The target is a DUF2508 domain-containing protein from Oscillospiraceae.

Target sequence: MTEINRYREPQKEAPRETLWEELDRVNRELNRAEELFNVVTEDALIEACTYRIQTLLTYRTYLLRMARQQAPSAQPVSAAL

Starting minibinder: MDKIIELNKKLENTPPAKLSLATVKEYIDAFMPILDKVEAGEKVSDDEKLYIRNFAKLMDATMKLLSQ

All structures and effects described here come from computation, and none has been measured in the lab.

## Variant 1: E39V

Once E39V is in the binder, predicted affinity is lower. The change replaces an acid on helix 2 with a small hydrophobic side chain. Neither design can be placed reliably on the target, so contacts can't explain the drop. The starting design remains the template, the best sequence so far.

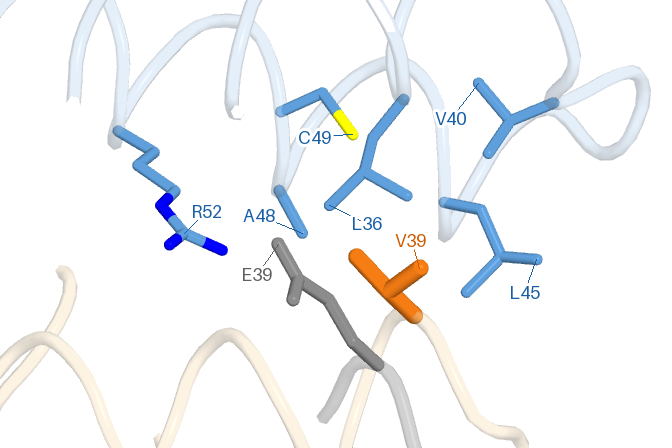
E39V near target L36, L45 and R52, with the old side chain gray, the new one orange and target residues blue. These views use one predicted model apiece and draw its polar contacts as dashes; only those that persist from model to model count as bonds in the text.

## Variant 2: L35V

Taken alone, L35V is expected to bind less tightly than the template. Valine is shorter than leucine and less comfortable in a helix, which might matter, but again there is no dependable pose to inspect. L35 stays.

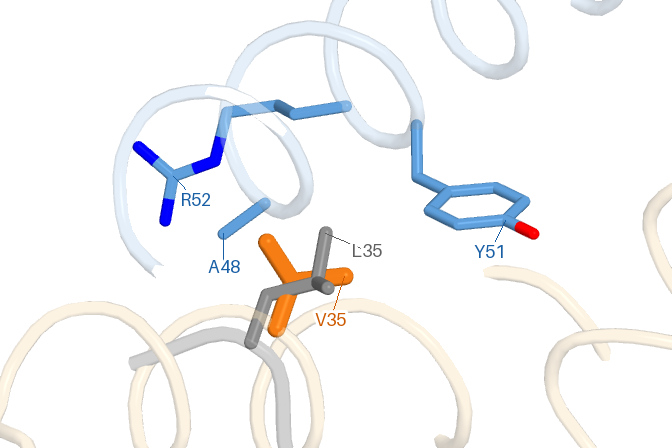
L35V beside target A48, Y51 and R52.

## Variant 3: K3R and E39N

K3R with E39N probably impairs binding, going by the prediction. The first keeps a positive charge on helix 1, and the second removes a negative one from helix 2. With the docking still uncertain, neither can be singled out, and both are dropped.

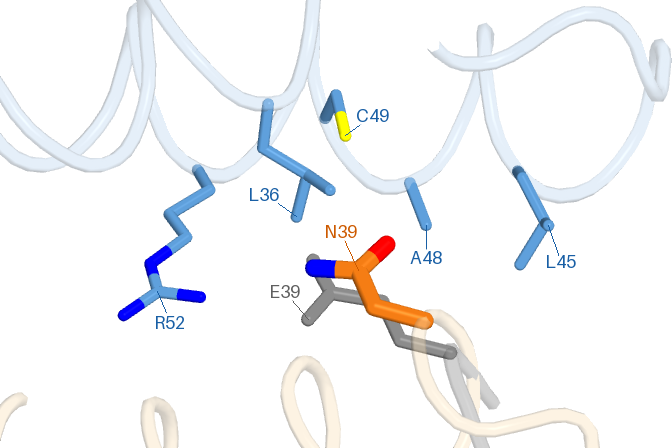
E39N near target L36, L45 and R52.

## Variant 4: L21F and I28M

The prediction for L21F plus I28M: probably a better binder. A defined pose now emerges. Binder F21 rests against target T18, L19, E22 and L63 and makes a backbone hydrogen bond with target Y62. Two turns along helix 2, M28 lies against target T55, L56 and Y59.

A broad ring and a long, flexible side chain plausibly fill these largely nonpolar patches better than leucine and isoleucine do, though their contributions can't be separated. This becomes the template.

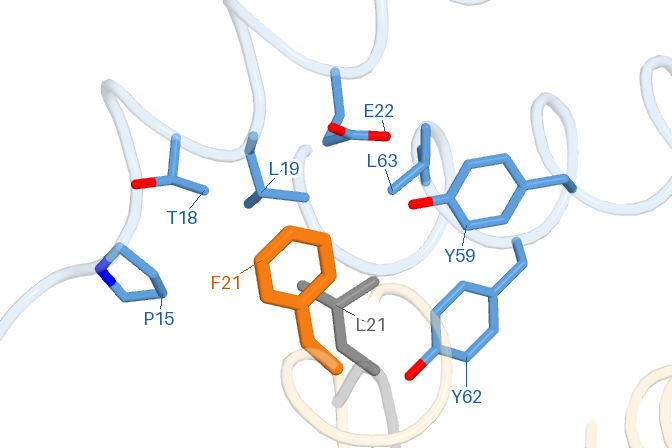
L21F among target T18, L19, E22, Y62 and L63.

## Variant 5: M63L

If we introduce M63L, modelled binding holds about steady. On helix 3, M63 touches target T58, T61, Y62 and R65. The shorter leucine keeps all but R65, suggesting that this extra reach is worth little. The template keeps M63.

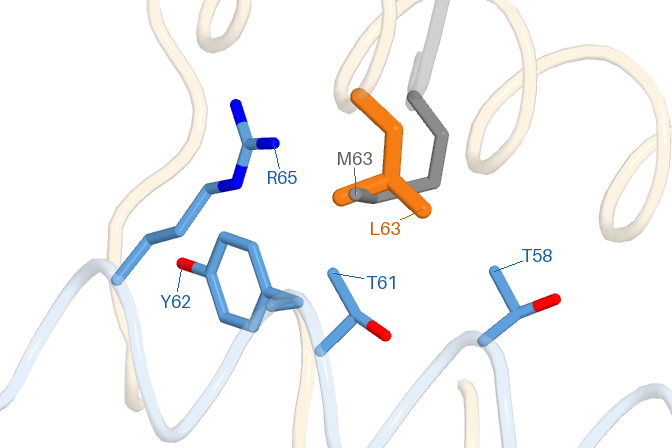
M63L against target T58, T61, Y62 and R65.

## Variant 6: K25E and E39D

In silico, affinity with K25E and E39D falls far below the template's. Binder K25 forms a salt bridge with target E22, while binder E39 bridges to target R52 and leans on L36. Reversing the first charge could repel E22, and shortening the acid could leave R52 out of reach. Both are inferences, since the variant has no reliable pose. Neither change is kept.

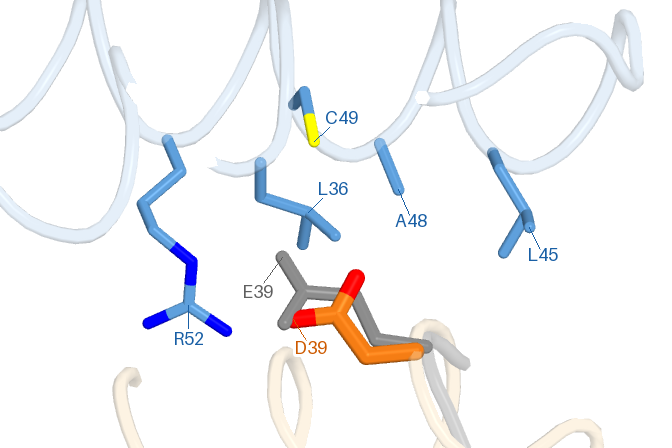
E39D laid onto the template's pose, near target L36 and R52.

## Variant 7: D36E and I52S

With D36E and I52S in the sequence, predicted affinity is essentially unchanged. The binder gives up D36's salt bridge to target R52 and I52's contact with target Y51, and F21 and M28 lose some packing. Binder R53 now meets Y51, perhaps compensating, although binder E39 comes near the like-charged target E29. Both original side chains look replaceable, but the template stays as it is.

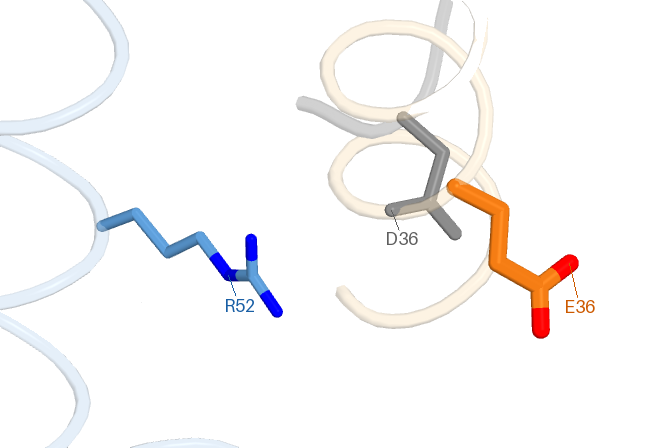
D36E beside target R52.

## Variant 8: F21D

On its own, F21D is predicted to bind less tightly than the template. A small charged group replaces the ring lying against target L19 and L63, and the pose becomes uncertain. Burying a carboxylate among leucines is costly, which is the likely problem. F21 stays.

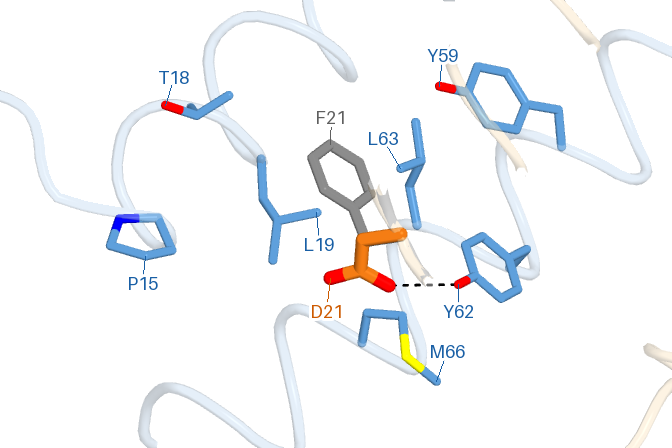
F21D near target T18, L19, Y62 and L63.

## Variant 9: S20Y and F21L

S20Y with F21L is computed to impair binding severely. Binder S20, in a loop, only grazes target Y62, so tyrosine adds bulk at the edge of the site while leucine removes the neighbouring ring. No clear pose survives, even with M28 present. That fits a need for F21, though S20Y may share the blame. Both are discarded.

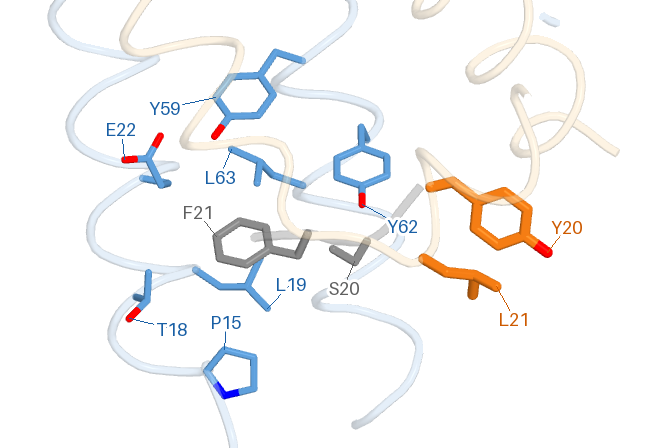
S20Y and F21L laid onto the template's pose, near target L19, Y62 and L63.

## Variant 10: S20N and E39V

The prediction for S20N plus E39V: probably a worse binder. Valine can't reproduce E39's salt bridge with target R52, which looks like a greater loss than S20's glancing contact with target Y62. The variant docks too uncertainly to confirm that, and the template is unchanged.

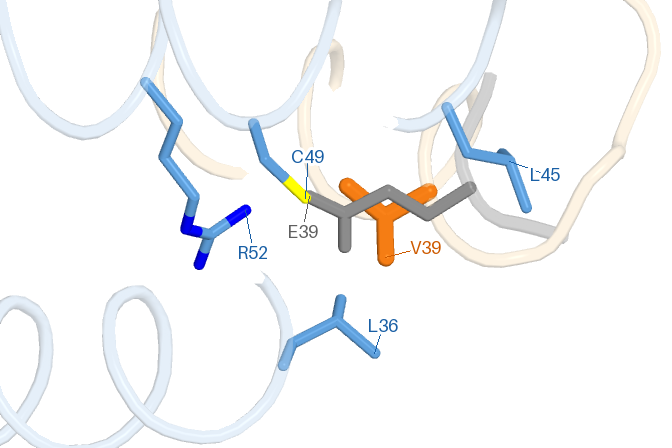
E39V near target L36, L45, C49 and R52.

## Variant 11: K25Y and L66Y

If we introduce K25Y and L66Y, we can expect much looser binding. Position 25 loses the charge that pairs with target E22. Near the end of helix 3, L66 fits against target Y62 and R65, with a backbone hydrogen bond to the latter, and tyrosine may be too bulky there. No trustworthy pose remains to tell these effects apart, and neither change is kept.

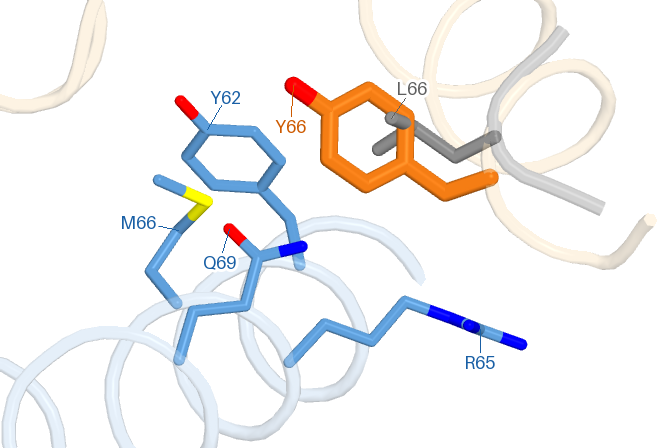
L66Y beside target Y62, R65, M66 and Q69.

## Variant 12: K25R and E39V

In silico, K25R with E39V brings a steep decline in affinity. Arginine preserves the positive charge facing target E22, whereas valine again removes the acid facing target R52. Every replacement of binder E39 so far accompanies a decline, making it the natural suspect, but without a clear pose a poorly fitting arginine can't be excluded. The template stands.

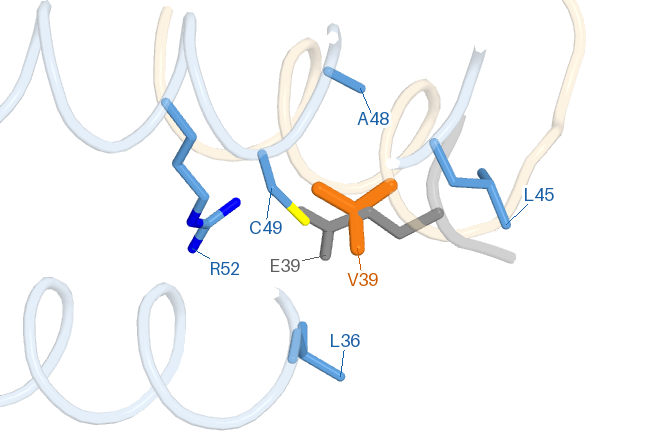
E39V among target L36, L45, A48 and R52.

## Variant 13: V38I

Once V38I is in place, computed affinity is about the same. Both side chains touch target A48, and the extra carbon finds no new partner. Either seems adequate, and V38 stays.

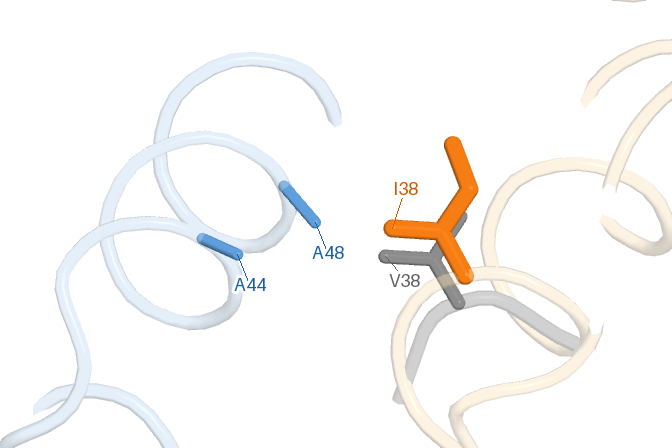
V38I beside target A44 and A48.

## Variant 14: F21Y and D29S

Taken together, F21Y and D29S are expected to give weaker binding than the template. Tyrosine adds a hydroxyl to a ring that sits against target leucines. Serine removes D29's salt bridge with target R25, along with its unfavorable closeness to target E22. Either the added polarity or the missing bridge could be responsible, as the pose is unresolved. Both changes are dropped.

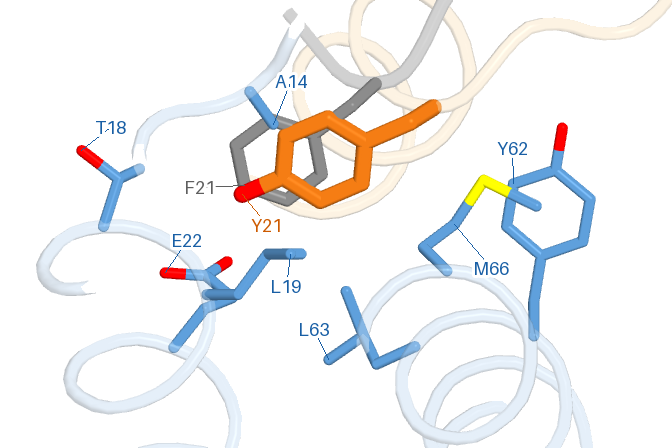
F21Y among target T18, L19, E22, Y62 and L63.

## Variant 15: M28D

M28D is predicted to impair binding badly. Methionine spans target T55, L56 and Y59, while aspartate is short, charged and a poor helix former. This single change is enough to leave the docking uncertain, which suggests that the patch needs nonpolar bulk. M28 stays.

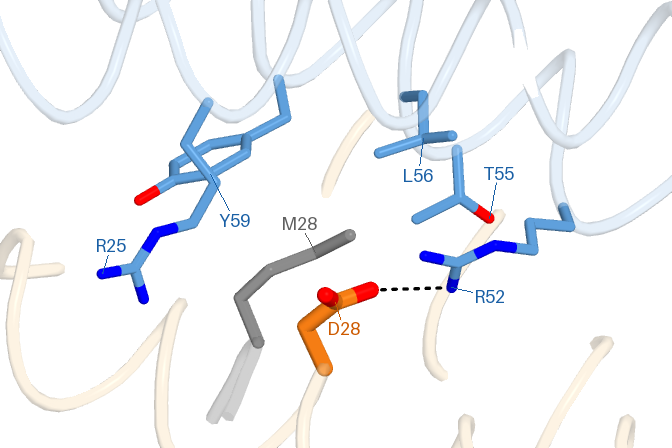
M28D near target T55, L56 and Y59.

## Variant 16: F21D and M28G

The prediction for F21D plus M28G: probably a far worse binder. The ring against target L19 and L63 is gone, and glycine offers target L56 and Y59 no side chain at all. The drop exceeds that of F21D alone, consistent with M28 adding its own packing or helix stability. The variant has no settled pose and is discarded.

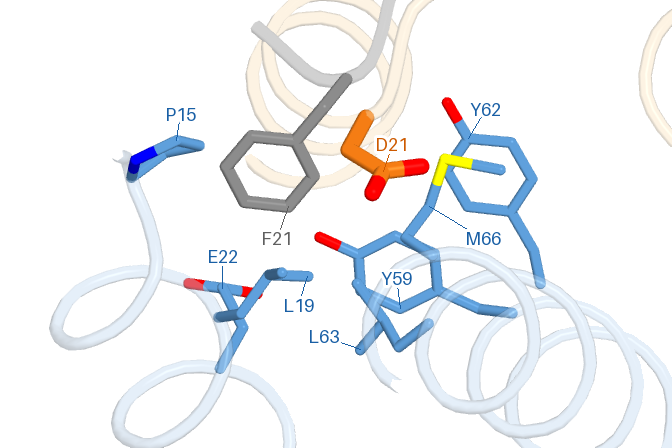
F21D laid onto the template's pose, near target L19, Y62 and L63.

## Variant 17: M28N and L35Q

If we introduce M28N and L35Q, modelled binding loosens. Polar amides replace the methionine on target L56 and Y59 and the leucine that lies along target R52 and makes a backbone hydrogen bond with it. Arginine's stem is nonpolar, so both changes plausibly sacrifice hydrophobic contact. The pose is again unreliable, and neither is carried forward.

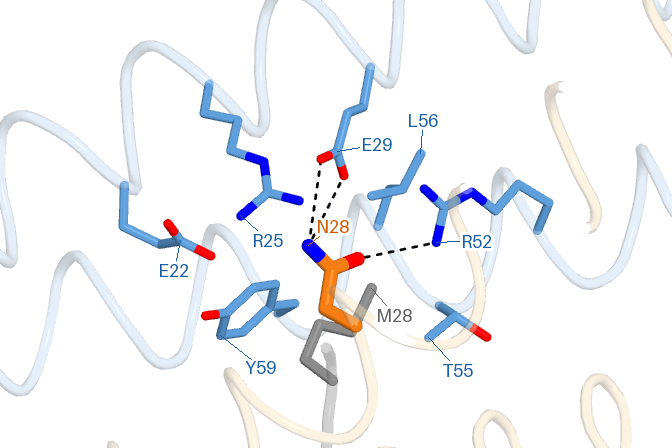
M28N near target R25, T55, L56 and Y59.

## Variant 18: V24I and M63Q

In silico, affinity with V24I and M63Q improves greatly over the template. Binder I24 touches target Y59 and Y62 just as valine does, but may fill the space by those rings more snugly. Binder Q63 keeps only target T58 from methionine's partners, and an amide may suit that polar neighbour.

Elsewhere, binder L19 gains a backbone hydrogen bond with target Y62, and binder A56 and T62 reach target Y51 and T58, respectively. Binder M28 loses target T55, and binder M59 loses target Y62. The benefit may come from this reseating, and neither change can claim it alone. The pair enters the template.

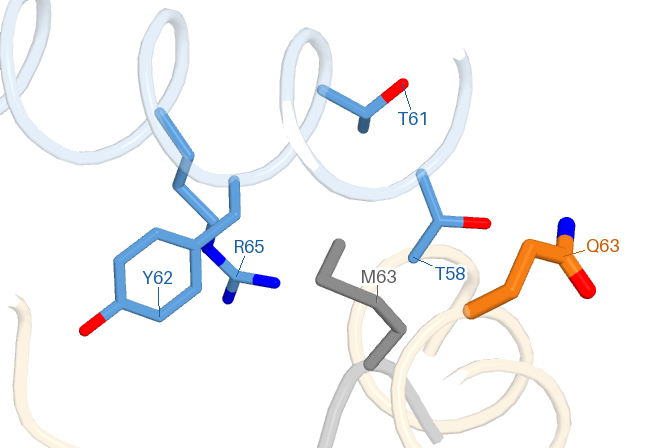
M63Q beside target T58, T61, Y62 and R65.

## Variant 19: A56M

Once A56M is in the sequence, predicted affinity is higher. Alanine on helix 3 reaches only target Y51, while methionine extends to T55 as well. That added packing apparently outweighs the loss of binder K25's salt bridge with target E22 and of binder Q63's packing against target T58, with which Q63 is hydrogen-bonded in this model. A56M is kept.

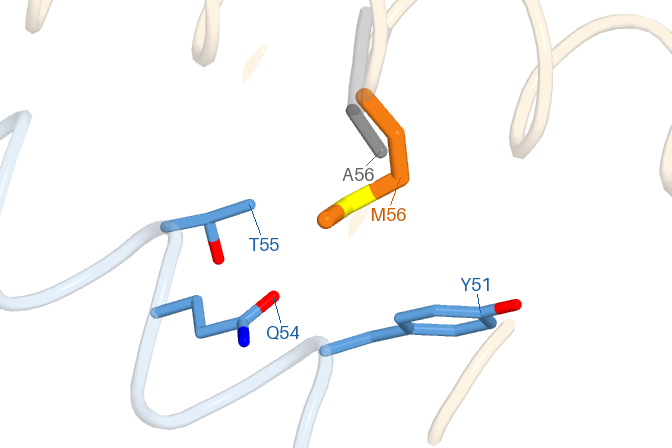
A56M against target Y51, Q54 and T55.

## What this target wants from a binder

The best design carries L21F, V24I, I28M, A56M and M63Q, and is predicted to bind far better than the start, with a well-defined interface.

Final sequence: MDKIIELNKKLENTPPAKLSFATIKEYMDAFMPILDKVEAGEKVSDDEKLYIRNFMKLMDATQKLLSQ

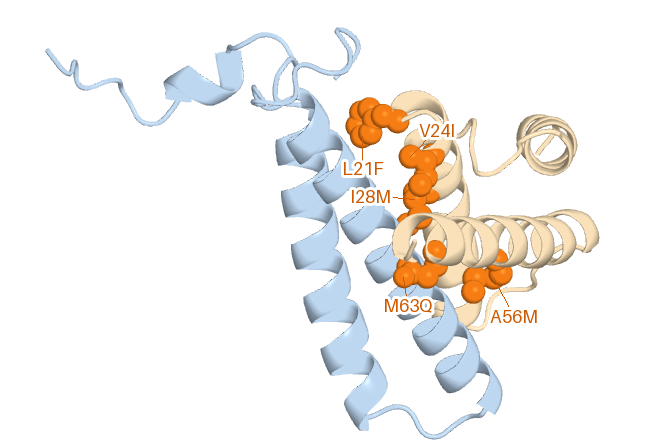
The final complex, with the target pale blue, the binder pale orange and side chains that differ from the start as orange spheres.

The predictions favor a hydrophobic face on binder helices 2 and 3. The clearest cases are phenylalanine at 21, against target L19 and L63, methionine at 28, against target L56 and Y59, and methionine at 56, against target Y51 and T55. Isoleucine at 24 and glutamine at 63 are favored as a pair. Leucines at 35 and 66 look worth keeping, on less direct evidence.

Around that face, the models favor acids opposite the target's arginines: binder E39 pairs with target R32 and R52, and binder D29 with target R25. Neither is changed alone in a well-docked design, so their importance is inferred. The salt bridges from binder K25 and D36 appear dispensable, although every paired change involving K25 fares much worse. Binder positions 38 and 52 show some tolerance.

The predictions argue against charged or polar side chains at 21 and 28, against shrinking either one, and against shortening or neutralizing E39.